Mutating a nanobody against a Bacteroidota transcriptional regulator

The surface this nanobody covers is formed mostly by helices, with some adjoining loop, and mixes nonpolar side chains with charged and polar ones. It belongs to a transcriptional regulator from an unclassified Bacteroidota organism, and the sequence may represent just one domain of that protein.

Target: MEDTQQEVEFSGPYESAFDVLEDPDRTANLKVRSKLMRRLDDYLREEGLTQEEAADRLNVPQSRISFLVNGKISKFTIDYLLNMCTRAGIEVDVTFRGSRAADPPQ

Starting nanobody: QVQLQESGGGLVQAGGSLRLSCAVSGIGPYMQFYYWYRQAPGKQRELVAIIEEDGTTYYADSAKGRFTISRDNTKNTVYLQMDNLKPEDTAVYYCNALLFDTRYWGQGTQVTVSS

Co-folded model of the target and the binder:
Amino acid sequence: MEDTQQEVEFSGPYESAFDVLEDPDRTANLKVRSKLMRRLDDYLREEGLTQEEAADRLNVPQSRISFLVNGKISKFTIDYLLNMCTRAGIEVDVTFRGSRAADPPQ
Amino acid sequence: QVQLQESGGGLVQAGGSLRLSCAVSGIGPYMQFYYWYRQAPGKQRELVAIIEEDGTTYYADSAKGRFTISRDNTKNTVYLQMDNLKPEDTAVYYCNALLFDTRYWGQGTQVTVSS
Repeated sequence: MEDTQQEVEFSGPYESAFDVLEDPDRTANLKVRSKLMRRLDDYLREEGLTQEEAADRLNVPQSRISFLVNGKISKFTIDYLLNMCTRAGIEVDVTFRGSRAADPPQ
Repeated sequence: QVQLQESGGGLVQAGGSLRLSCAVSGIGPYMQFYYWYRQAPGKQRELVAIIEEDGTTYYADSAKGRFTISRDNTKNTVYLQMDNLKPEDTAVYYCNALLFDTRYWGQGTQVTVSS
């Protein structure tokens, strides 16, 4: 325990903000969408693009760029986000843990 | 920098109502999820309610039917309406917000329910 400086654990064994939903299928999906959206948002900021320029580069409607930068996770599927990553030249790797019981202790 | 500030706590008689607010400053995007937690003296902090970006809500059993979480994205503010308050609802209430995988916490507001 010594030094989790930023986050304090409160109730139960939850590792992620999404785990408190107690819906493991949805939680798994949200975690993936969240990571992809974060990476794409970082990409947009790194490139310094206007929303119109980002929409053209990623070949999506400008409304989709607006949804992304505003964190509208309900507007995206994993498929849609992966396609955006591909168009951005972002390679997405999937790795698996060797054991489902390897959660760190709290 | 992102900051959350709770307000609306105070002393209220059992059976009464309070509305807590949590205002978010220092960001451009809306938060995806807001949470209310509470911590009574000598107890662990517990989840009270969640509201998602699309307005979907979840409530702990202790809050169902009495508390209502809501959000106003134009003001970057989340609310907790607490009705039919009981002495066991006495706690510091904490707002928590999530954007992508980053959590932000408020400093808490005291709610005291007298019998």

All structures and binding outcomes here are computed, not measured. Residues are numbered sequentially along each chain rather than by an antibody scheme. Every mutation is in the binder, and each trial builds on the running best, initially the starting nanobody.

1. F33S/Y35R/L99M changes three binder positions. F33 in CDR1 rests against target F18 and L21, Y35 touches target A17 and V20 and hydrogen-bonds to the A17 backbone, and L99 in CDR3 grazes target G71. The variant is dropped, with weaker predicted binding. The model cannot place it reliably, so its contacts are unknown. Replacing two rings with a small polar group and a charge plausibly suits this nonpolar patch poorly.

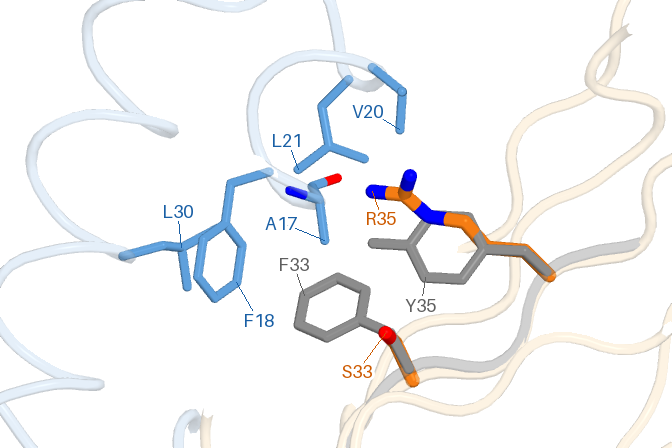
Y35R and F33S, overlaid on the earlier design's pose near target A17, F18, V20 and L21, with old side chains gray, new ones orange and target residues blue. Dashes in these pictures mark polar contacts in a single prediction; only those that persist from model to model count as bonds in the text.

2. E53S shortens a CDR2 glutamate that lies against target K72 and hydrogen-bonds to target S74. The variant is expected to bind worse and is set aside. No dependable binding geometry emerges. Because the mutation stands alone, position 53 evidently matters, perhaps because serine lacks both the reach and the negative charge that suit a neighboring lysine.

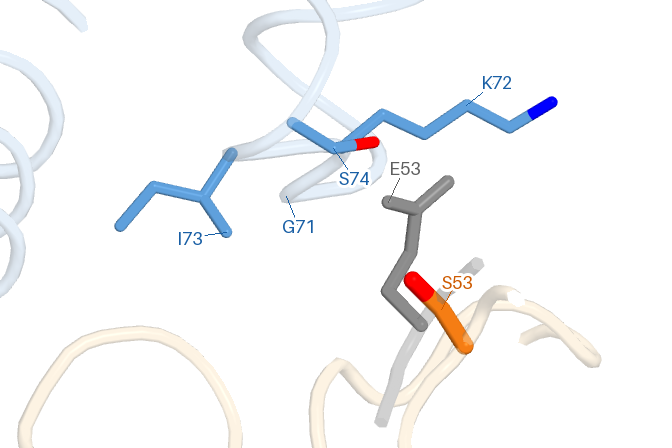
E53S beside target K72 and S74.

3. G28S/E53D/L99D shortens the same acid at target K72 and S74, and also replaces G28, which has no consistent partner, and L99, which skims target G71. The model estimates that binding diminishes, so the running best stands. With the variant's placement uncertain, contacts cannot explain the loss or assign it to one mutation.

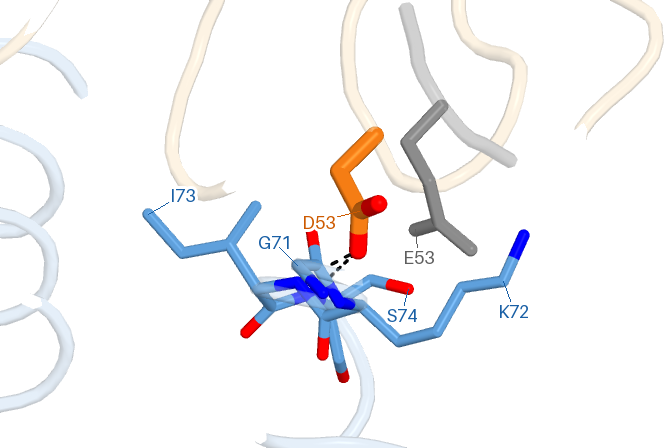
E53D near target K72, I73 and S74.

4. G28V/Y30D/T102S replaces the glycine in CDR1, the nearby tyrosine that leans on target K72, and a CDR3 threonine that brushes target R38. The binder bearing these mutations is predicted to hold the target less well than the running best. Its position is unresolved. Valine may restrict a loop that glycine leaves flexible, but the other two mutations could equally be responsible.

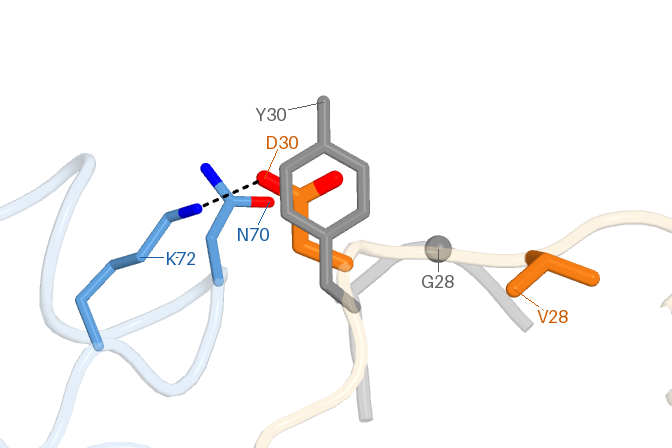
Y30D and G28V near target N70 and K72.

5. P29Y/E53T/F100Y alters all three CDRs. P29 touches target N70, and E53 meets target K72 and S74. F100 lies against target M37, R38, D41 and G71 while its backbone hydrogen-bonds to target S34. Predicted affinity falls below that of the running best, and the model finds no convincing arrangement. Threonine removes the charge at 53, as serine did, which may account for part of the loss.

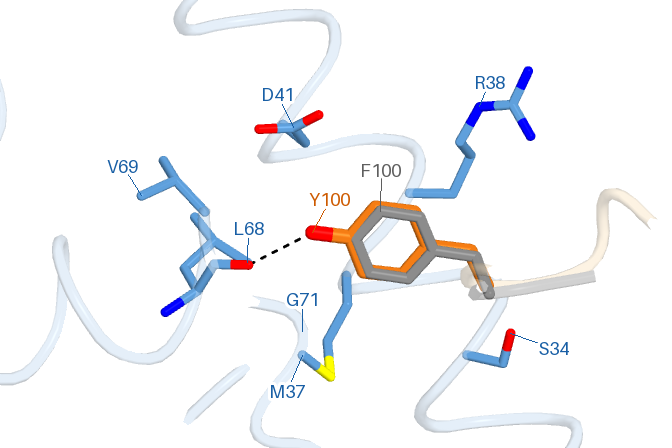
F100Y among target S34, M37, R38, D41 and G71.

6. Q32Y/D101M/R103Q replaces three polar residues. Q32 hydrogen-bonds to the backbone of target G71, D101 forms a salt bridge with target R38 and a backbone hydrogen bond to target S34, and R103 touches target A17. The combination makes for a better binder in the model and becomes the running best. Y32 now spreads across target S34, M37, G71 and I73, M101 meets target F18 and S34, and Q103 retains A17. Binder I50 and W105 lose touch with target V20 and F10, respectively. Burying more nonpolar surface may outweigh the lost polar bonds, although no mutation can be credited separately.

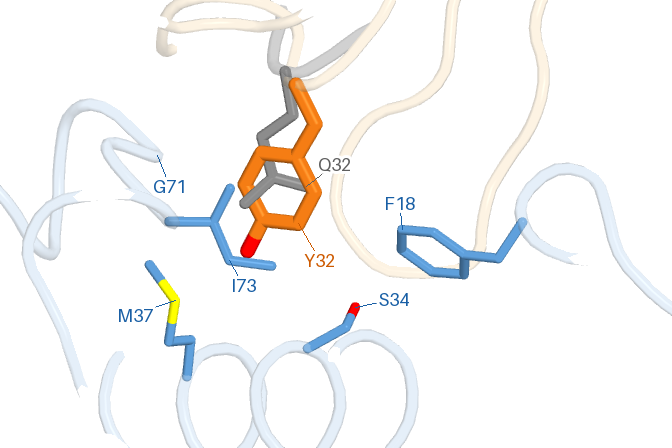
Q32Y with target S34, M37, G71 and I73.

7. P29V/Y32R/E53D changes the proline at target N70, the new tyrosine over target M37 and I73, and E53, which now forms a salt bridge with target K72 as well as hydrogen bonds to target S74. This variant is dropped, as it is predicted to bind far worse. It has no trustworthy docked structure. Arginine is a reasonable suspect, since it brings a charge to largely nonpolar neighbors.

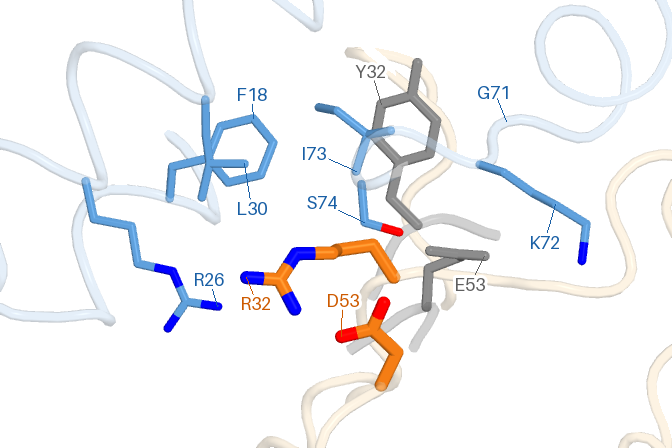
Y32R and E53D near target F18, G71, K72, I73 and S74.

8. P29V/Y30S/F33E is confined to CDR1. P29 contacts target N70, Y30 touches target N70 and K72 and shares a backbone hydrogen bond with N70, and F33 sits against target F18, L21 and L30. The variant is expected to bind much more weakly and is discarded. Its contacts cannot be read with confidence, but a carboxylate among three hydrophobic side chains would be costly to strip of water.

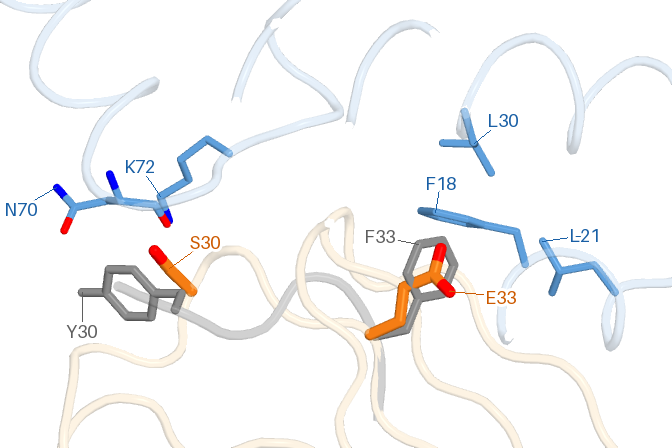
F33E and Y30S, overlaid on the earlier design's pose near target F18, L21, L30, N70 and K72.

9. Y32T/F100H/Q103L replaces the two rings that flank target M37, Y32 also reaching target I73 and F100 target R38 and D41, along with the glutamine at target A17. The model estimates a loss of binding, leaving the running best unchanged. It settles on no clear orientation. Threonine is short and histidine fairly polar, so both may cover the methionine less effectively.

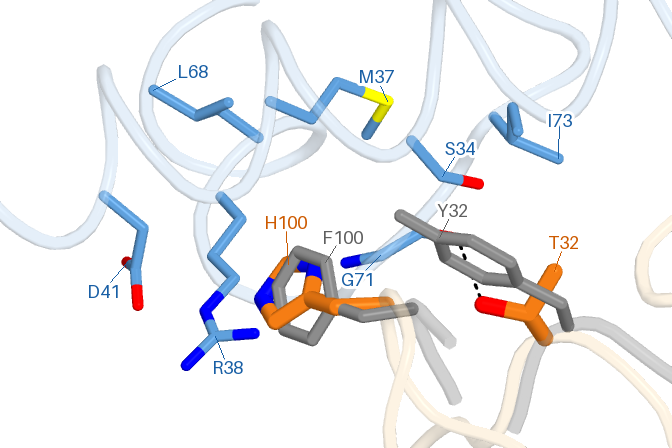
F100H and Y32T around target M37, R38, D41 and I73.

10. E53L/L98I/F100H mutates the acid paired with target K72, the CDR3 leucine against target A17 and F18, and the phenylalanine along target M37, R38 and D41. The resulting binder is predicted to stick far less well than the running best, which is retained. No reliable complex is obtained. Leucine at 53 can form neither a salt bridge nor side-chain hydrogen bonds, one likely cost among three changes.

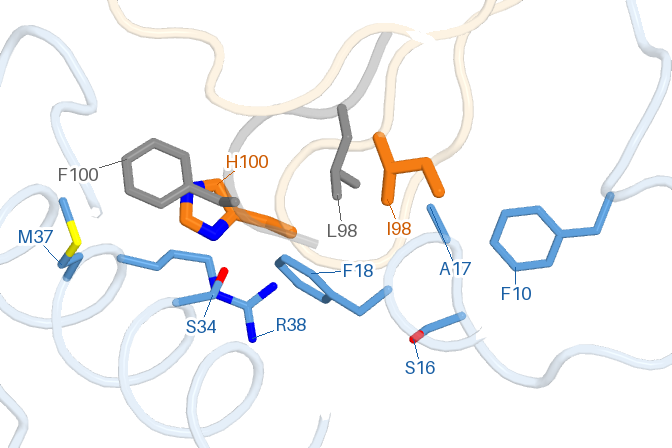
F100H and L98I, overlaid on the earlier design's pose near target A17, F18, M37 and R38.

11. Y30S/E53D/L99N trims the tyrosine at target N70 and K72, shortens the acid at target K72 and S74, and replaces a leucine that now has no regular partner. Predicted affinity improves, and all three mutations are carried forward. The binder repositions, with S30 touching N70 and N99 still free of lasting contact. D53 gives up the salt bridge but stays against K72, hydrogen-bonding to S74 and to the backbones of target I73 and S74. Binder P29, F33 and M101 lose target N70, L21 and F18, respectively. The shorter acid may fit the backbone more closely in this arrangement. Both Y30S and E53D appeared in earlier losing variants, which shows why a group's outcome cannot be pinned on each member.

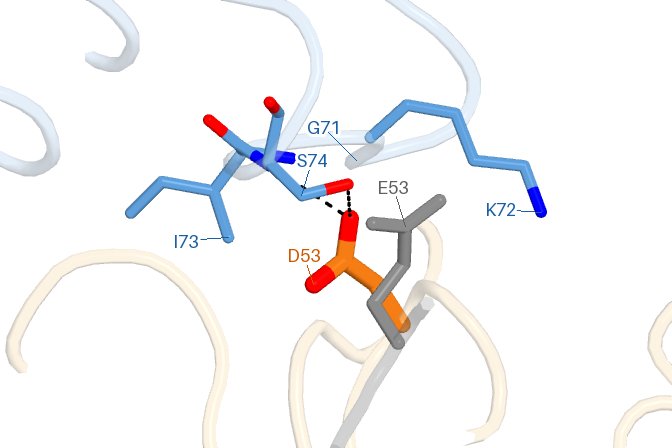
E53D next to target K72, I73 and S74.

12. F33D puts an acid in place of the ring contacting target F18 and L30. Against the target, this makes for a far worse binder in the model, and it is rejected. The variant cannot be positioned with any assurance. This single mutation supports the inference from F33S and F33E that the patch needs a hydrophobic partner.

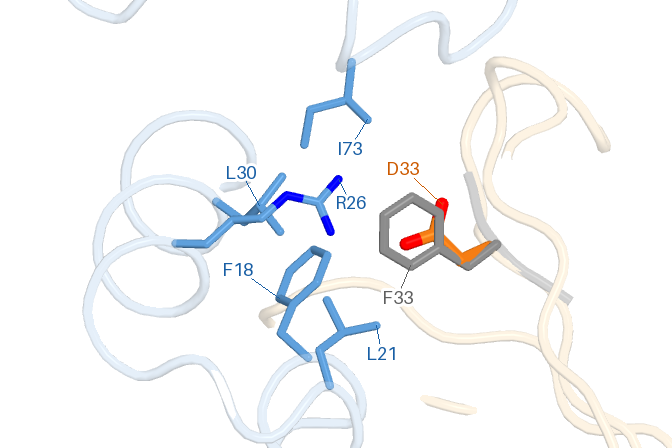
F33D, overlaid on the earlier design's pose near target F18, L21 and L30.

13. Y32M exchanges the tyrosine touching target S34, M37, G71 and I73 for a flexible, nonpolar chain. The variant is kept as the running best, with far stronger predicted binding. M32 retains M37, G71 and I73 but releases S34, while binder M101 gains contact with target S34 and R38. Methionine may fit the site more easily than a rigid ring and leave room for CDR3 to settle. Its combination of length and nonpolar character also sets it apart from the glutamine, arginine and threonine tried here.

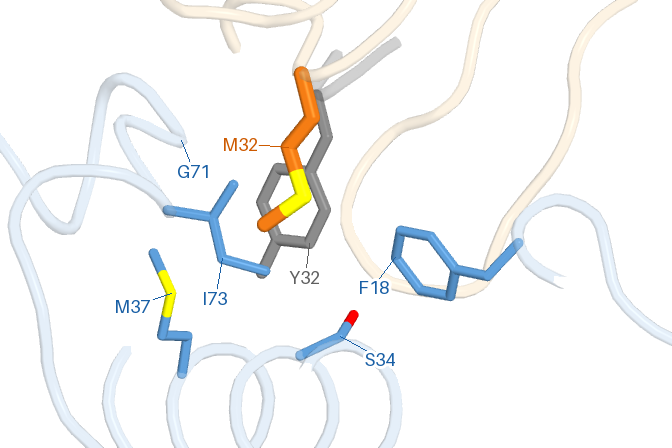
Y32M with target S34, M37, G71 and I73.

14. P29A/F100W/T102V changes a proline now without a stable contact, the ring on target M37, R38 and D41, and the threonine at the edge of target R38. The variant is expected to bind worse and is not kept. A29 and V102 contribute little, like their predecessors. W100 extends to target L68 and G71, but its backbone hydrogen bond to target S34 disappears, and binder M101 trades target R38 for Y14. Binder S30 and Q103 gain hydrogen bonds to target N70 and S16, respectively. The larger ring may displace CDR3, costing more than the added contacts return.

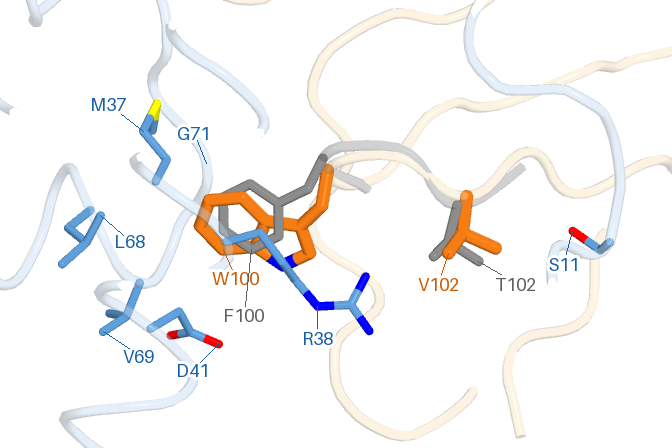
F100W and T102V near target M37, R38, D41, L68 and G71.

15. Y35V/Y58I/L98F alters the binder's grip on the stretch from target A17 to R26. Y35 touches A17 and V20 and bonds to the A17 backbone, Y58 in CDR2 touches L21 and hydrogen-bonds to R26, and L98 contacts A17 and F18. The model estimates a large loss of binding, so the running best stays. V35 keeps only V20, I58 scarcely reaches L21 and R26, and F98 retains leucine's partners. Despite a few new contacts elsewhere, binder M32 leaves target M37 and G71, and F33 leaves target L30. Losing both tyrosine hydrogen bonds may contribute, as may the added bulk at 98.

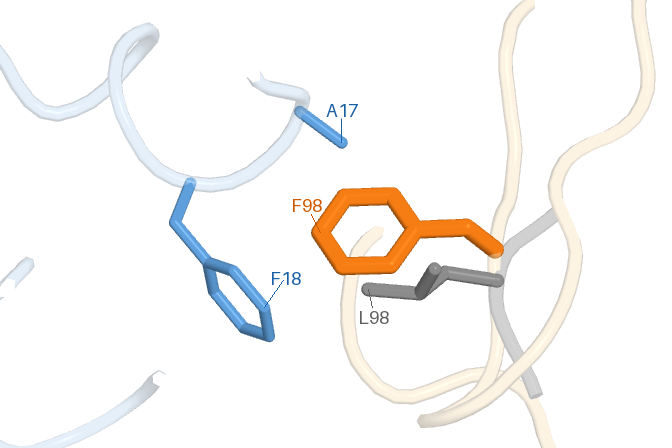
L98F against target A17 and F18.

16. L98F alone tests the enlargement of the leucine at target A17 and F18. This binder is predicted to hold the target far more weakly than the running best and is dropped. F98 keeps both partners and adds target Y14, but the nanobody moves, and binder M101 exchanges target S34 for Y14. The ring seems too bulky for the original fit. This mutation could by itself explain much of the previous trial's loss.

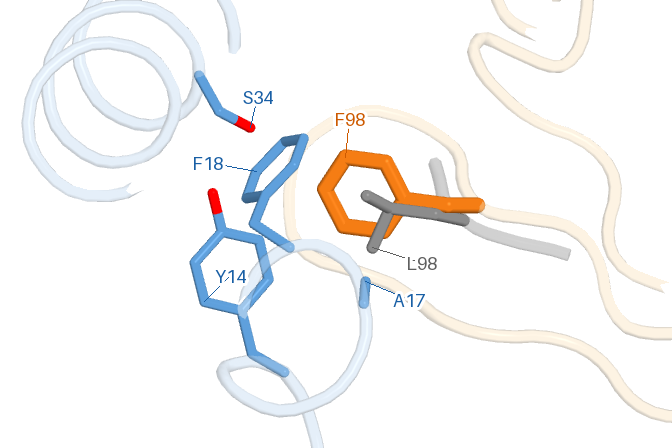
L98F among target Y14, A17, F18 and S34.

17. Y58I/L98F/F100S replaces the tyrosine at target L21 and R26, the leucine at target A17 and F18, and the phenylalanine along target S34, M37, R38 and D41. Predicted affinity is greatly diminished, and the running best remains. In the altered orientation, I58 only grazes L21, F98 still meets A17 and F18, and S100 makes faint contact with target Y14, S34 and R38. Binder M101 loses target S34 and K35. Serine is probably too small to replace the ring, but since L98F is already damaging, the separate costs are unknown.

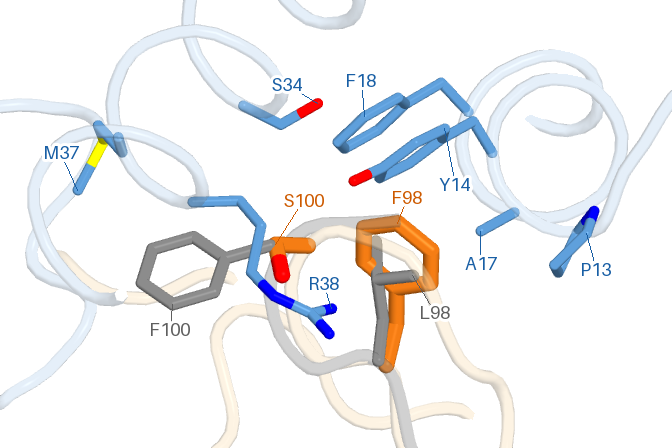
F100S and L98F near target Y14, A17, F18, S34, M37 and R38.

The best design overall comes from trial 13 and differs from the start by Y30S/Q32M/E53D/L99N/D101M/R103Q. It is predicted to bind far better than the starting nanobody, with moderate confidence in the modelled interface.

Final nanobody: QVQLQESGGGLVQAGGSLRLSCAVSGIGPSMMFYYWYRQAPGKQRELVAIIEDDGTTYYADSAKGRFTISRDNTKNTVYLQMDNLKPEDTAVYYCNALNFMTQYWGQGTQVTVSS

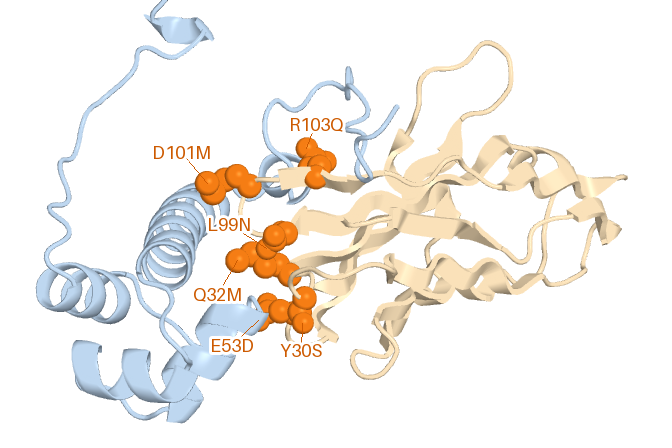
The whole final complex, with the target pale blue, the binder pale orange and side chains that differ from the start as orange spheres.

The predictions favor a hydrophobic center with closely fitted side chains. Methionine at binder position 32 suits target M37, G71 and I73, phenylalanine at 33 covers target F18 and L30, and leucine at 98 fits target A17 and F18. These three have the support of single mutations. Along the target helix from S34 to D41, the favored pair is F100, with its backbone hydrogen bond, and M101, although these were changed only in combinations.

Around that center, the predictions favor polar groups with definite partners: an acid at binder position 53 for target K72 through S74, and tyrosines at 35 and 58 for the target A17 backbone and R26. Binder E52 also forms a salt bridge with R26 but was never varied. The changes to avoid are an acid or small polar residue at 33, a ring at 98 and loss of the acid at 53. Every variant replacing F100 also fared worse in the model, so it is best retained.